# A nanobody against a Cetobacterium sulfurtransferase

The target, a rhodanese-related sulfurtransferase from Cetobacterium or one domain of it: MIIEIGKEKALELLNNHQIMVIDARSAEEVEESETLTEDTINLTTEDKNHFDMMVNMLPKDVEYLIYSNNGISSLRLARTLEELGFERIYNLTDGIENFNVEMGS

The starting nanobody: QVQLVESGGGLVQAGGSLRLSCTASGRTSNIPLMAWFRQAPGKEREFLATVDLRKGFTYYMDSVKGRFTISRDKGKNTVYLQMDSLKPEDTAVYYCTAVDGYRPDYVYWGQGTQVTVSS

The two are predicted to dock like this:
């Protein structure tokens, strides 16, 4: 199940100590910028062997918050993970770019 | 870089127990996950168990659930795999892995430790 969410719902989920957070951006993008949390896990489909290994290491019956720069590649990843048995995925619709830019701050 | 060193392998009789340990050293400040894999002769590497180093989640491959327990030494980058009720089919080289939080698509591997279960 994939649920598209905005910033307010994402902040609520991040206060939940049980949510797993995935950054769907490329390794280069993650290296050059901030992640949503300190325990964010980067995951992309670019290297199949690494992707398959990471999918094996991750629980599928817990909740995930997945994001990218603007919500597009993270939605694509979320659909792939759902096909692989991940049960509950929240996609940050506007991505981290809109998330870190506070209105008026 | 991160180095992983496994220890605790050896020869044990069926029904016995072993405790493996794995210590991460080097740039360890951002390692979100550590896990155990194994590889028996002539087979592909097989995932066994994962622990989340911040939240403490654990999960297991069904084949080892209830027999194997992954745990972490809080405050150290050391994980353990307690293996109980060992069977000859558990004979393999056991590998520790760690996910790199700074190289997000990179996973570190140890050199492995041999576990041999005799009947």
């Amino acid at each position: 199940m994939i649920i598209e969410i905005g910033k307010e719902k994402a902040l609520e989920l991040l206060n939940n100590h049980q949510i797993m957070v995935i950054d769907a951006r490329s390794a280069e993008e993650v290296e050059e910028s901030e992640t949503l949390t300190e325990d964010t896990i980067n995951l992309t489909t670019e290297d199949k062997n690494h992707f398959d290994m990471m999918v094996n290491m991750l629980p599928k019956d817990v909740e995930y918050l997945i994001y990218s720069n603007n919500g597009i590649s993270s939605l694509r990843l979320a659909r792939t993970l759902e096909e692989l048995g991940f049960e509950r995925i929240y996609n940050l619709t506007d991505g981290i770019e809109n998330f870190n830019v506070e209105m008026g701050s | 870089q991160v180095q992983l060193v496994e220890s605790g392998g050896g020869l044990v009789q069926a029904g016995g127990s072993l405790r493996l340990s794995c210590t991460a050293s080097g740039r360890t400040s951002n390692i979100p996950l550590m896990a155990w894999f194994r590889q028996a002769p002539g087979k592909e590497r097989e995932f066994l168990a994962t622990v989340d180093l911040r939240k403490g989640f654990t999960y297991y491959m069904d084949s080892v659930k209830g027999r194997f327990t992954i745990s972490r030494d809080k405050g150290k980058n050391t994980v353990y795999l307690q293996m109980d009720s060992l069977k000859p089919e558990d004979t393999a080289v056991y590998y520790c892995t760690a996910v790199d939080g700074y190289r997000p698509d990179y996973v570190y591997w140890g050199q492995g430790t041999q576990v041999t279960v005799s009947s």

The site centres on a helical patch of target methionines, Met53, Met54 and Met57, which meets the nanobody's framework and CDR loops. Nearby, target Ile41 lies against CDR1, Met20 against CDR2, and the acids Glu31, Glu38 and Asp39 pair with basic binder residues. Numbering is sequential along each chain, without an antibody scheme.

All structures and binding outcomes here come from computation, and none is measured. Each mutant is built from, and compared with, the parent sequence, meaning the best design so far.

## CDR1 and CDR2 around target Asp39 and Ile41

What effect do p.Asn30Asp and p.Lys55Leu have on binding? Predicted binding is essentially unaltered, so the parent sequence stays. Binder Lys55 touches target His17, hydrogen-bonds to the Ile19 backbone and forms a salt bridge with Asp39. Leucine instead packs against target Gln18, Ile19 and Met20, which may compensate. Binder Asp30 puts a like charge near target Glu38, and binder Arg54 loses its bridge to that acid but picks up the Ile19 hydrogen bond.

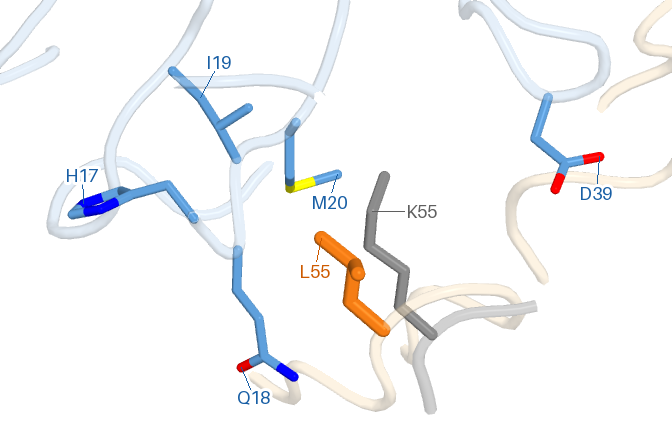
The p.Lys55Leu change beside target His17 to Met20 and Asp39, with the old side chain gray, the new one orange and target residues blue. Here and below, any dashes link polar atoms that lie close in one sampled model; only those that persist from model to model count as bonds in the text.

Does p.Leu33Arg do anything to binding at all? Yes, it is predicted to weaken it greatly. Binder Leu33 rests on target Ile41, whereas the mutant has no reliable modelled position on the target. A long, charged side chain is probably hard to accommodate on this hydrophobic surface.

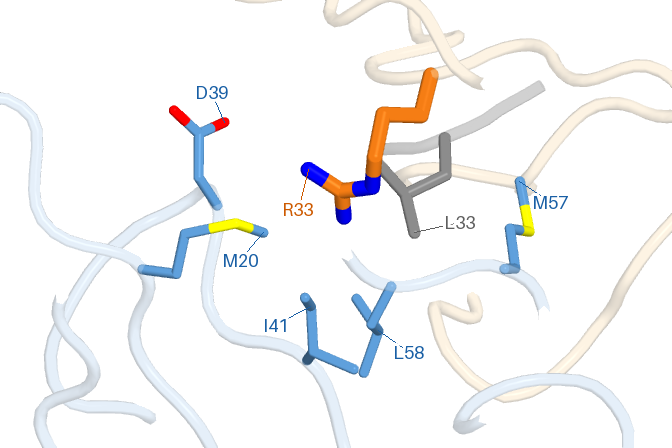
The p.Leu33Arg change with target Met20, Ile41 and Met57.

Is the mutant with p.Pro32Gly and p.Lys55Pro a downgrade from the parent sequence? Yes, a large predicted downgrade, with no dependable complex. Glycine removes the binder ring that sits on target Ile41, and proline cannot make lysine's bonds to target Ile19 and Asp39. Both also alter backbone freedom, so either could be responsible.

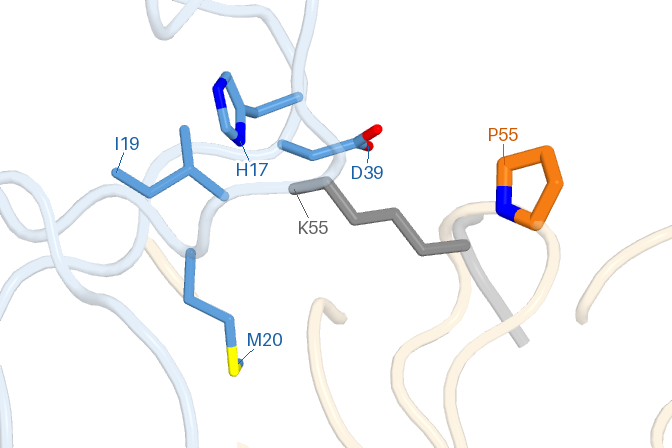
The p.Lys55Pro change with target His17, Ile19 and Asp39.

## The methionine patch and its neighbours

How do p.Phe57Thr and p.Val99Ile affect binding? Predicted binding suffers badly, and the mutant finds no convincing placement. Binder Phe57 covers target Gln18 and Met20, while binder Val99 meets target Met54 and Met57. Threonine may cover too little, or isoleucine may crowd the methionines.

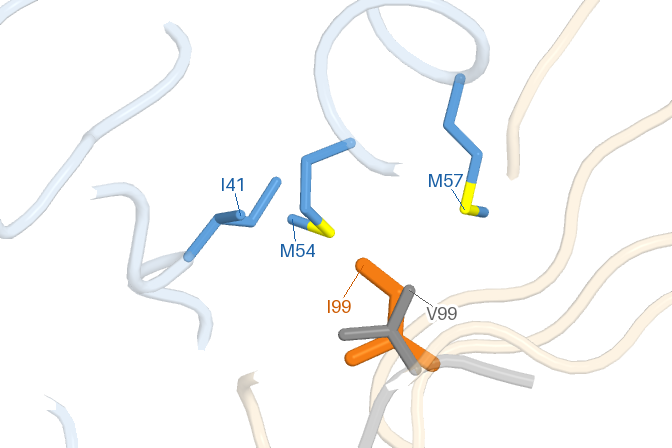
The p.Val99Ile change with target Ile41, Met54 and Met57.

Do p.Leu33Tyr and p.Asp52Gly make any difference? Yes, they weaken predicted binding. Binder Tyr33 lies against target Ile41 just as leucine does, and neither aspartate nor glycine at binder position 52 holds a steady contact. The contacts do not explain this loss.

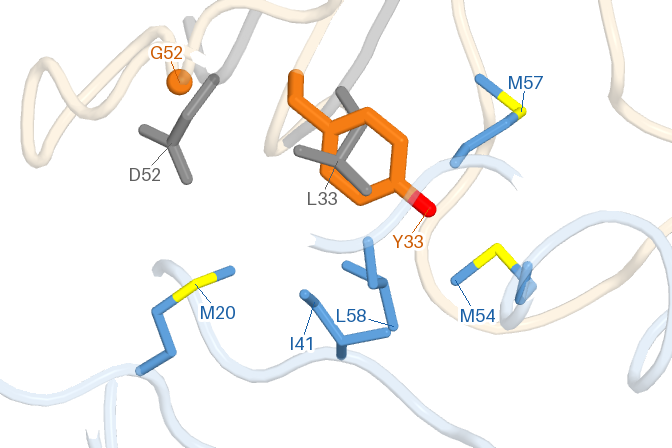
The p.Leu33Tyr and p.Asp52Gly changes with target Met20, Ile41 and Met57.

Should the mutant with p.Ala35Met and p.Arg103Tyr count as a downgrade? Yes, a severe one in the prediction, which leaves its placement uncertain. The small binder Ala35 already touches target Met57, so methionine may not fit. Tyrosine also gives up binder Arg103's salt bridge to target Glu31, and the two effects cannot be separated here.

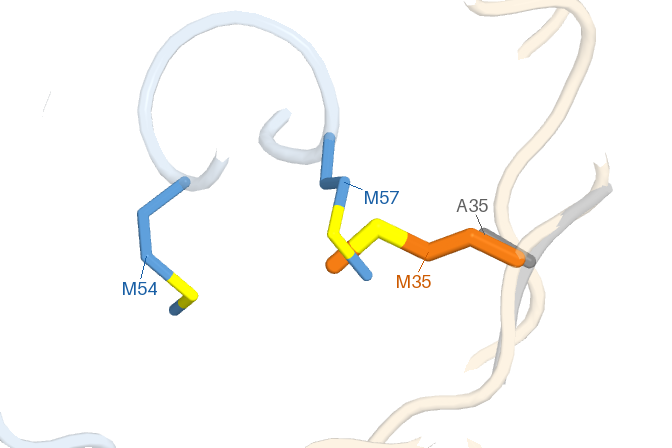
The p.Ala35Met change, laid onto the earlier design's pose, with target Met54 and Met57.

## The acidic rim and adjoining hydrophobic contacts

What is the effect of p.Arg54Ser? Predicted binding is about the same, and the change is not kept. Binder Arg54 leans on target Glu38 and Asp39, forming a salt bridge with Glu38. Serine keeps contact with Asp39 and hydrogen-bonds to it, while binder Val99 slips off target Met57. This salt bridge appears dispensable, perhaps because water competes for exposed charges.

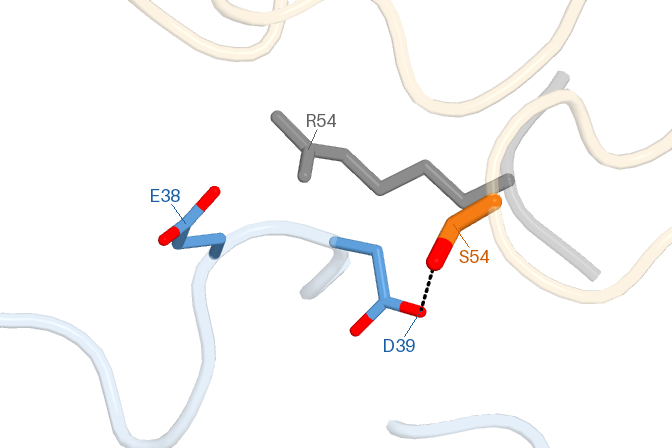
The p.Arg54Ser change with target Glu38 and Asp39.

Do p.Lys55Asn and p.Tyr59Met alter binding at all? Yes, they sharply weaken predicted binding, and no trustworthy complex emerges. Asparagine lacks the reach and charge that binder Lys55 brings to target Asp39. Methionine replaces the broad ring of binder Tyr59, which spans target Met57, Leu58 and Pro59. Both losses may matter.

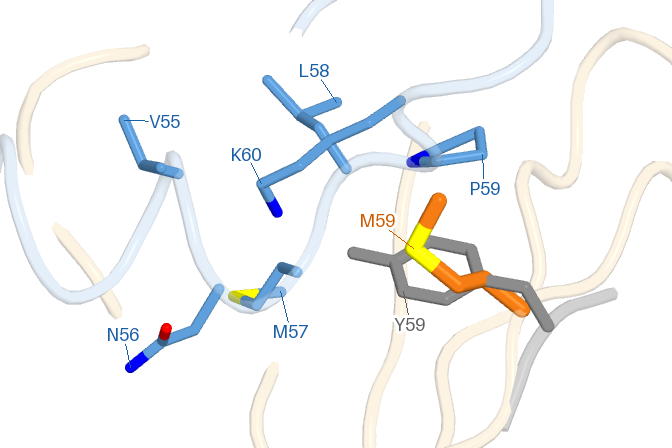
The p.Tyr59Met change, laid onto the earlier design's pose, with target Met57, Leu58 and Pro59.

Is the mutant with p.Lys55Asn and p.Phe57Leu a step down? Yes, it is a predicted downgrade, again without a reliable placement. Binder Lys55's polar bonds are at stake, as is binder Phe57's packing on target Gln18 and Met20. Leucine at least preserves hydrophobic character, which casts suspicion on asparagine without proving the case.

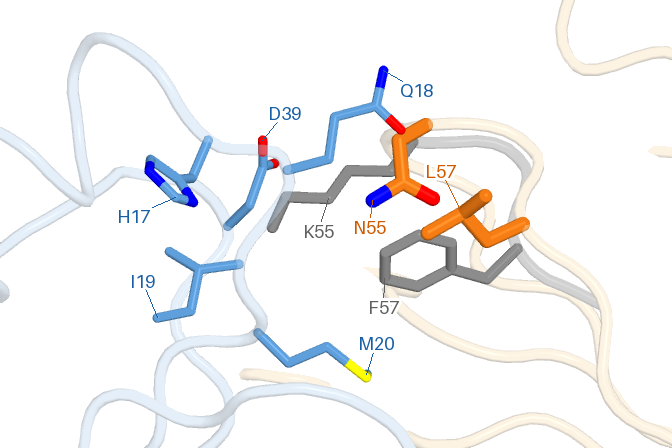
The p.Lys55Asn and p.Phe57Leu changes with target Gln18, Ile19, Met20 and Asp39.

How does p.Arg103Ser affect binding? Predicted binding is essentially unaltered, and the parent sequence stands. The binder's salt bridge to target Glu31 disappears and serine makes no lasting contact, while binder Lys55 gains packing on target Ile19. This bridge also seems to contribute little.

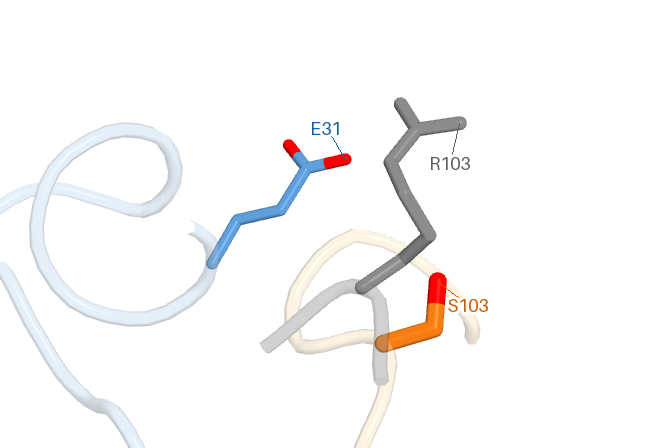
The p.Arg103Ser change with target Glu31.

Do p.Ala35Phe and p.Arg54Lys do anything to binding? Yes, they are predicted to weaken it, leaving the complex poorly defined. Lysine keeps a positive charge for target Glu38, at a binder position that tolerates even serine. The likelier cause is a bulky ring where alanine meets target Met57, although that change is not tested alone.

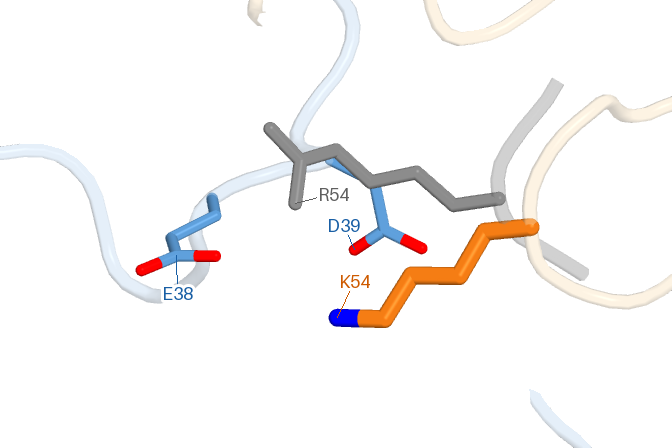
The p.Arg54Lys change with target Glu38 and Asp39.

Should the mutant with p.Leu33Thr and p.Arg103Tyr be considered a downgrade? Yes, a large predicted one, with no credible placement. Threonine offers target Ile41 less hydrophobic surface than leucine does. Losing the bridge to target Glu31 is an unlikely explanation, given the serine result, but tyrosine's bulk could bring its own problem.

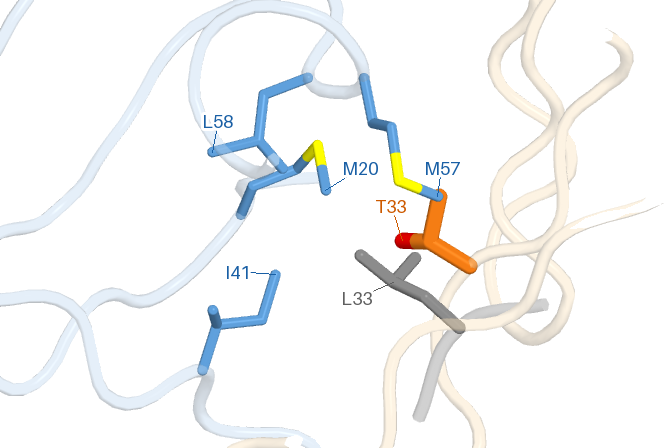
The p.Leu33Thr change with target Met20, Ile41 and Met57.

## The loops along target Glu38 to Asn42

What effect do p.Pro32Ile and p.Tyr102Pro have? Predicted binding improves, and this mutant becomes the parent sequence. Binder Ile32 keeps proline's contact with target Ile41 and extends to Asp39. In CDR3, Tyr102 only grazes target Glu31, and Pro102 only grazes target Val30 and Thr40. Broader packing or a stiffer CDR3 could explain the gain, and neither change can claim it alone.

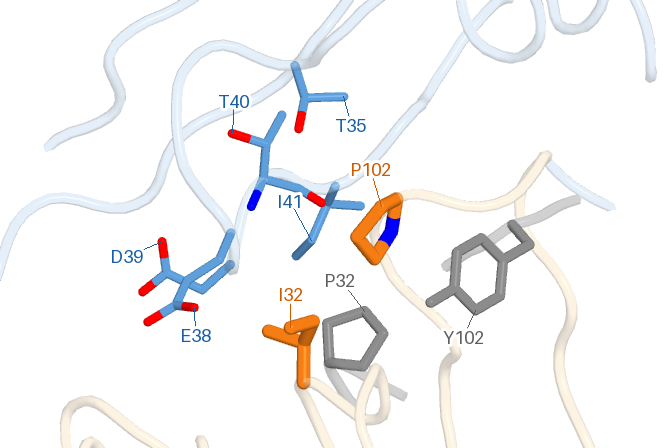
The p.Pro32Ile and p.Tyr102Pro changes with target Asp39, Thr40 and Ile41.

Do p.Arg54Met and p.Tyr106Ser matter to binding? Not really: they are predicted to be neutral and are not kept. The binder's new methionine lies along target Glu38 and Asp39 without a salt bridge, and binder Lys55 loses its hydrogen bond to target Ile19. Binder Tyr106 merely brushes target His50, so little is lost when serine makes no steady contact.

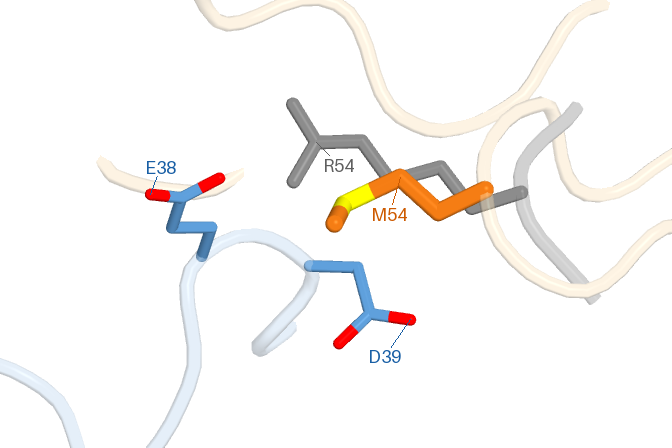
The p.Arg54Met change with target Glu38 and Asp39.

Is the mutant with p.Gly101Asp and p.Val107Met a downgrade? No, the prediction is essentially a lateral move, so the parent sequence stays. Binder Met107 reaches target Met53, Met54 and Met57, where valine meets only Met53. However, binder Gly101's backbone hydrogen bond with target Asn42 is lost, and aspartate hardly touches target Glu38 and Thr40. A gain and a loss may be cancelling.

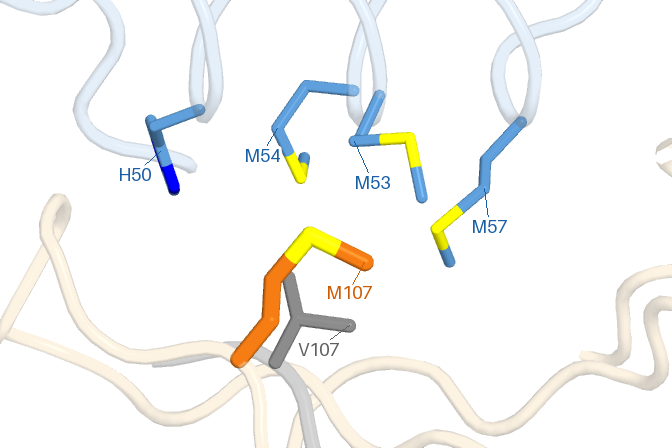
The p.Val107Met change with target Met53, Met54 and Met57.

What does p.Lys55Asn do by itself? Predicted binding suffers. Binder Lys55 now packs on target Gln18 and Ile19 and bonds to the Ile19 backbone and Asp39, whereas asparagine just skims Gln18. Binder Arg54 also loses target Glu38, and binder Phe57 loses target Met20. Since leucine is tolerated in an earlier pair, the likely problem is that asparagine supplies neither lysine's bonds nor substitute packing.

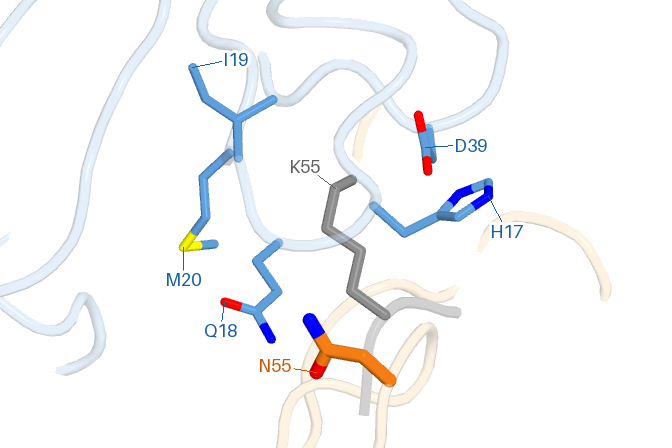
The p.Lys55Asn change with target Gln18, Ile19 and Asp39.

## The hydrophobic surface from target Met20 to Pro59

Do p.Phe57Leu and p.Val107Ile do anything to binding? Yes, they strengthen predicted binding, and both pass into the parent sequence. Binder Leu57 keeps target Gln18 and Met20 and adds Val62, while binder Ile107 extends from target Met53 to His50 and Met54. Binder Thr50 gains packing on target Met57 and Pro59, though binder Lys55 loses its hydrogen bond and binder Tyr59 loses target Leu58. Wider hydrophobic contact plausibly explains the gain, which belongs to the pair.

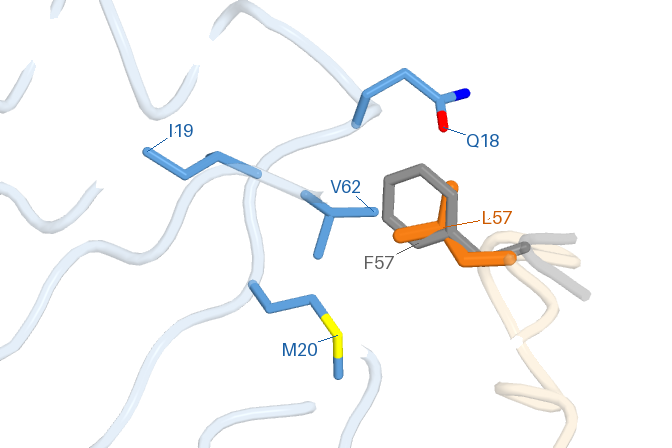
The p.Phe57Leu change with target Gln18, Met20 and Val62.

Should the p.Asp52Phe mutant be considered a downgrade? No, it is a predicted upgrade and becomes the parent sequence. Binder Asp52 scarcely reaches target Met20, but phenylalanine packs against Met20, Leu58 and Pro59. Binder Lys55 regains its hydrogen bond and binder Tyr59 gains target Met57 and Leu58, while binder Leu33 leaves target Ile41 and binder Thr50 sheds its new packing. The ring probably fills a hydrophobic space that neither aspartate nor glycine can use.

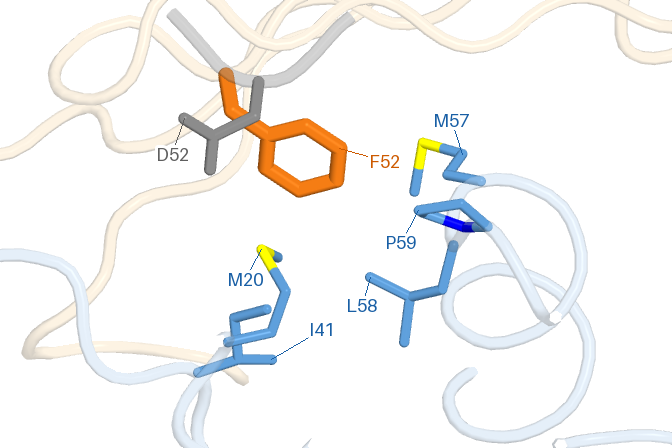
The p.Asp52Phe change with target Met20, Leu58 and Pro59.

What is the effect of p.Thr50Leu? Predicted binding suffers greatly, and the change is dropped. Binder Thr50 hydrogen-bonds to the backbone of target Met57, which leucine's side chain cannot do. Leucine packs on target Met20 and Pro59, but binder Phe52 loses target Leu58 and Pro59, and binder Phe47 loses target Asn56. It seems to remove a polar anchor and displace a useful neighbour.

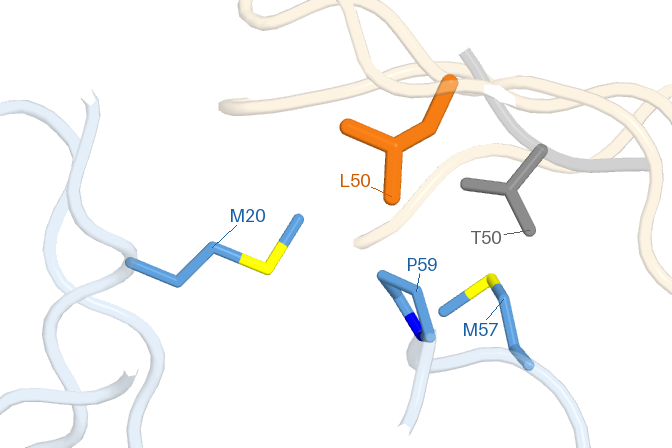
The p.Thr50Leu change with target Met20, Met57 and Pro59.

## The whole interface

The best design carries p.Pro32Ile, p.Asp52Phe, p.Phe57Leu, p.Tyr102Pro and p.Val107Ile. Its predicted binding is far better than that of the starting nanobody, and its interface is modelled with confidence.

Its sequence: QVQLVESGGGLVQAGGSLRLSCTASGRTSNIILMAWFRQAPGKEREFLATVFLRKGLTYYMDSVKGRFTISRDKGKNTVYLQMDSLKPEDTAVYYCTAVDGPRPDYIYWGQGTQVTVSS

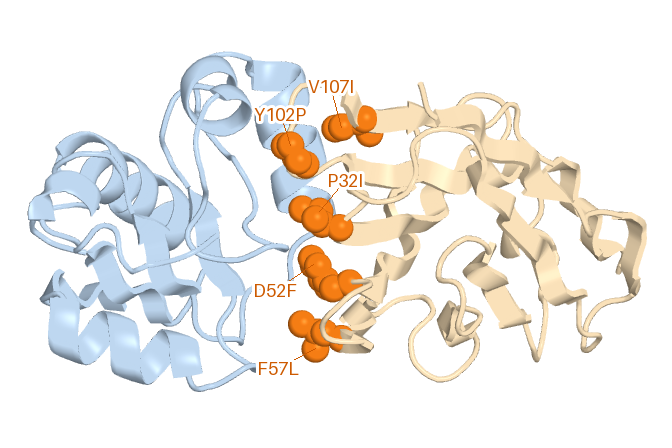
The whole final complex, with the target pale blue, the binder pale orange and side chains that differ from the start as orange spheres.

The predictions favor close hydrophobic coverage of target Met53, Met54 and Met57, supplied by binder Leu33, Ala35, Phe37, Phe47, Val99, Ile107 and Trp109. They also favor an aromatic ring at binder position 52 against target Met20, Leu58 and Pro59, with binder Tyr59 alongside. Binder Ile32 with Pro102, and Leu57 with Ile107, are supported as pairs.

Among polar contacts, the predictions favor threonine at binder position 50 for the target Met57 backbone, and a side chain at 55 that engages target Gln18 to Met20, as lysine does while also reaching Asp39. The salt bridges from binder Arg54 and Arg103 appear individually optional.

The clearest changes to avoid are arginine at binder position 33, leucine at 50 and asparagine at 55. Bulky residues at 35 and tyrosine at 103 also look unfavorable, though that evidence comes only from paired changes.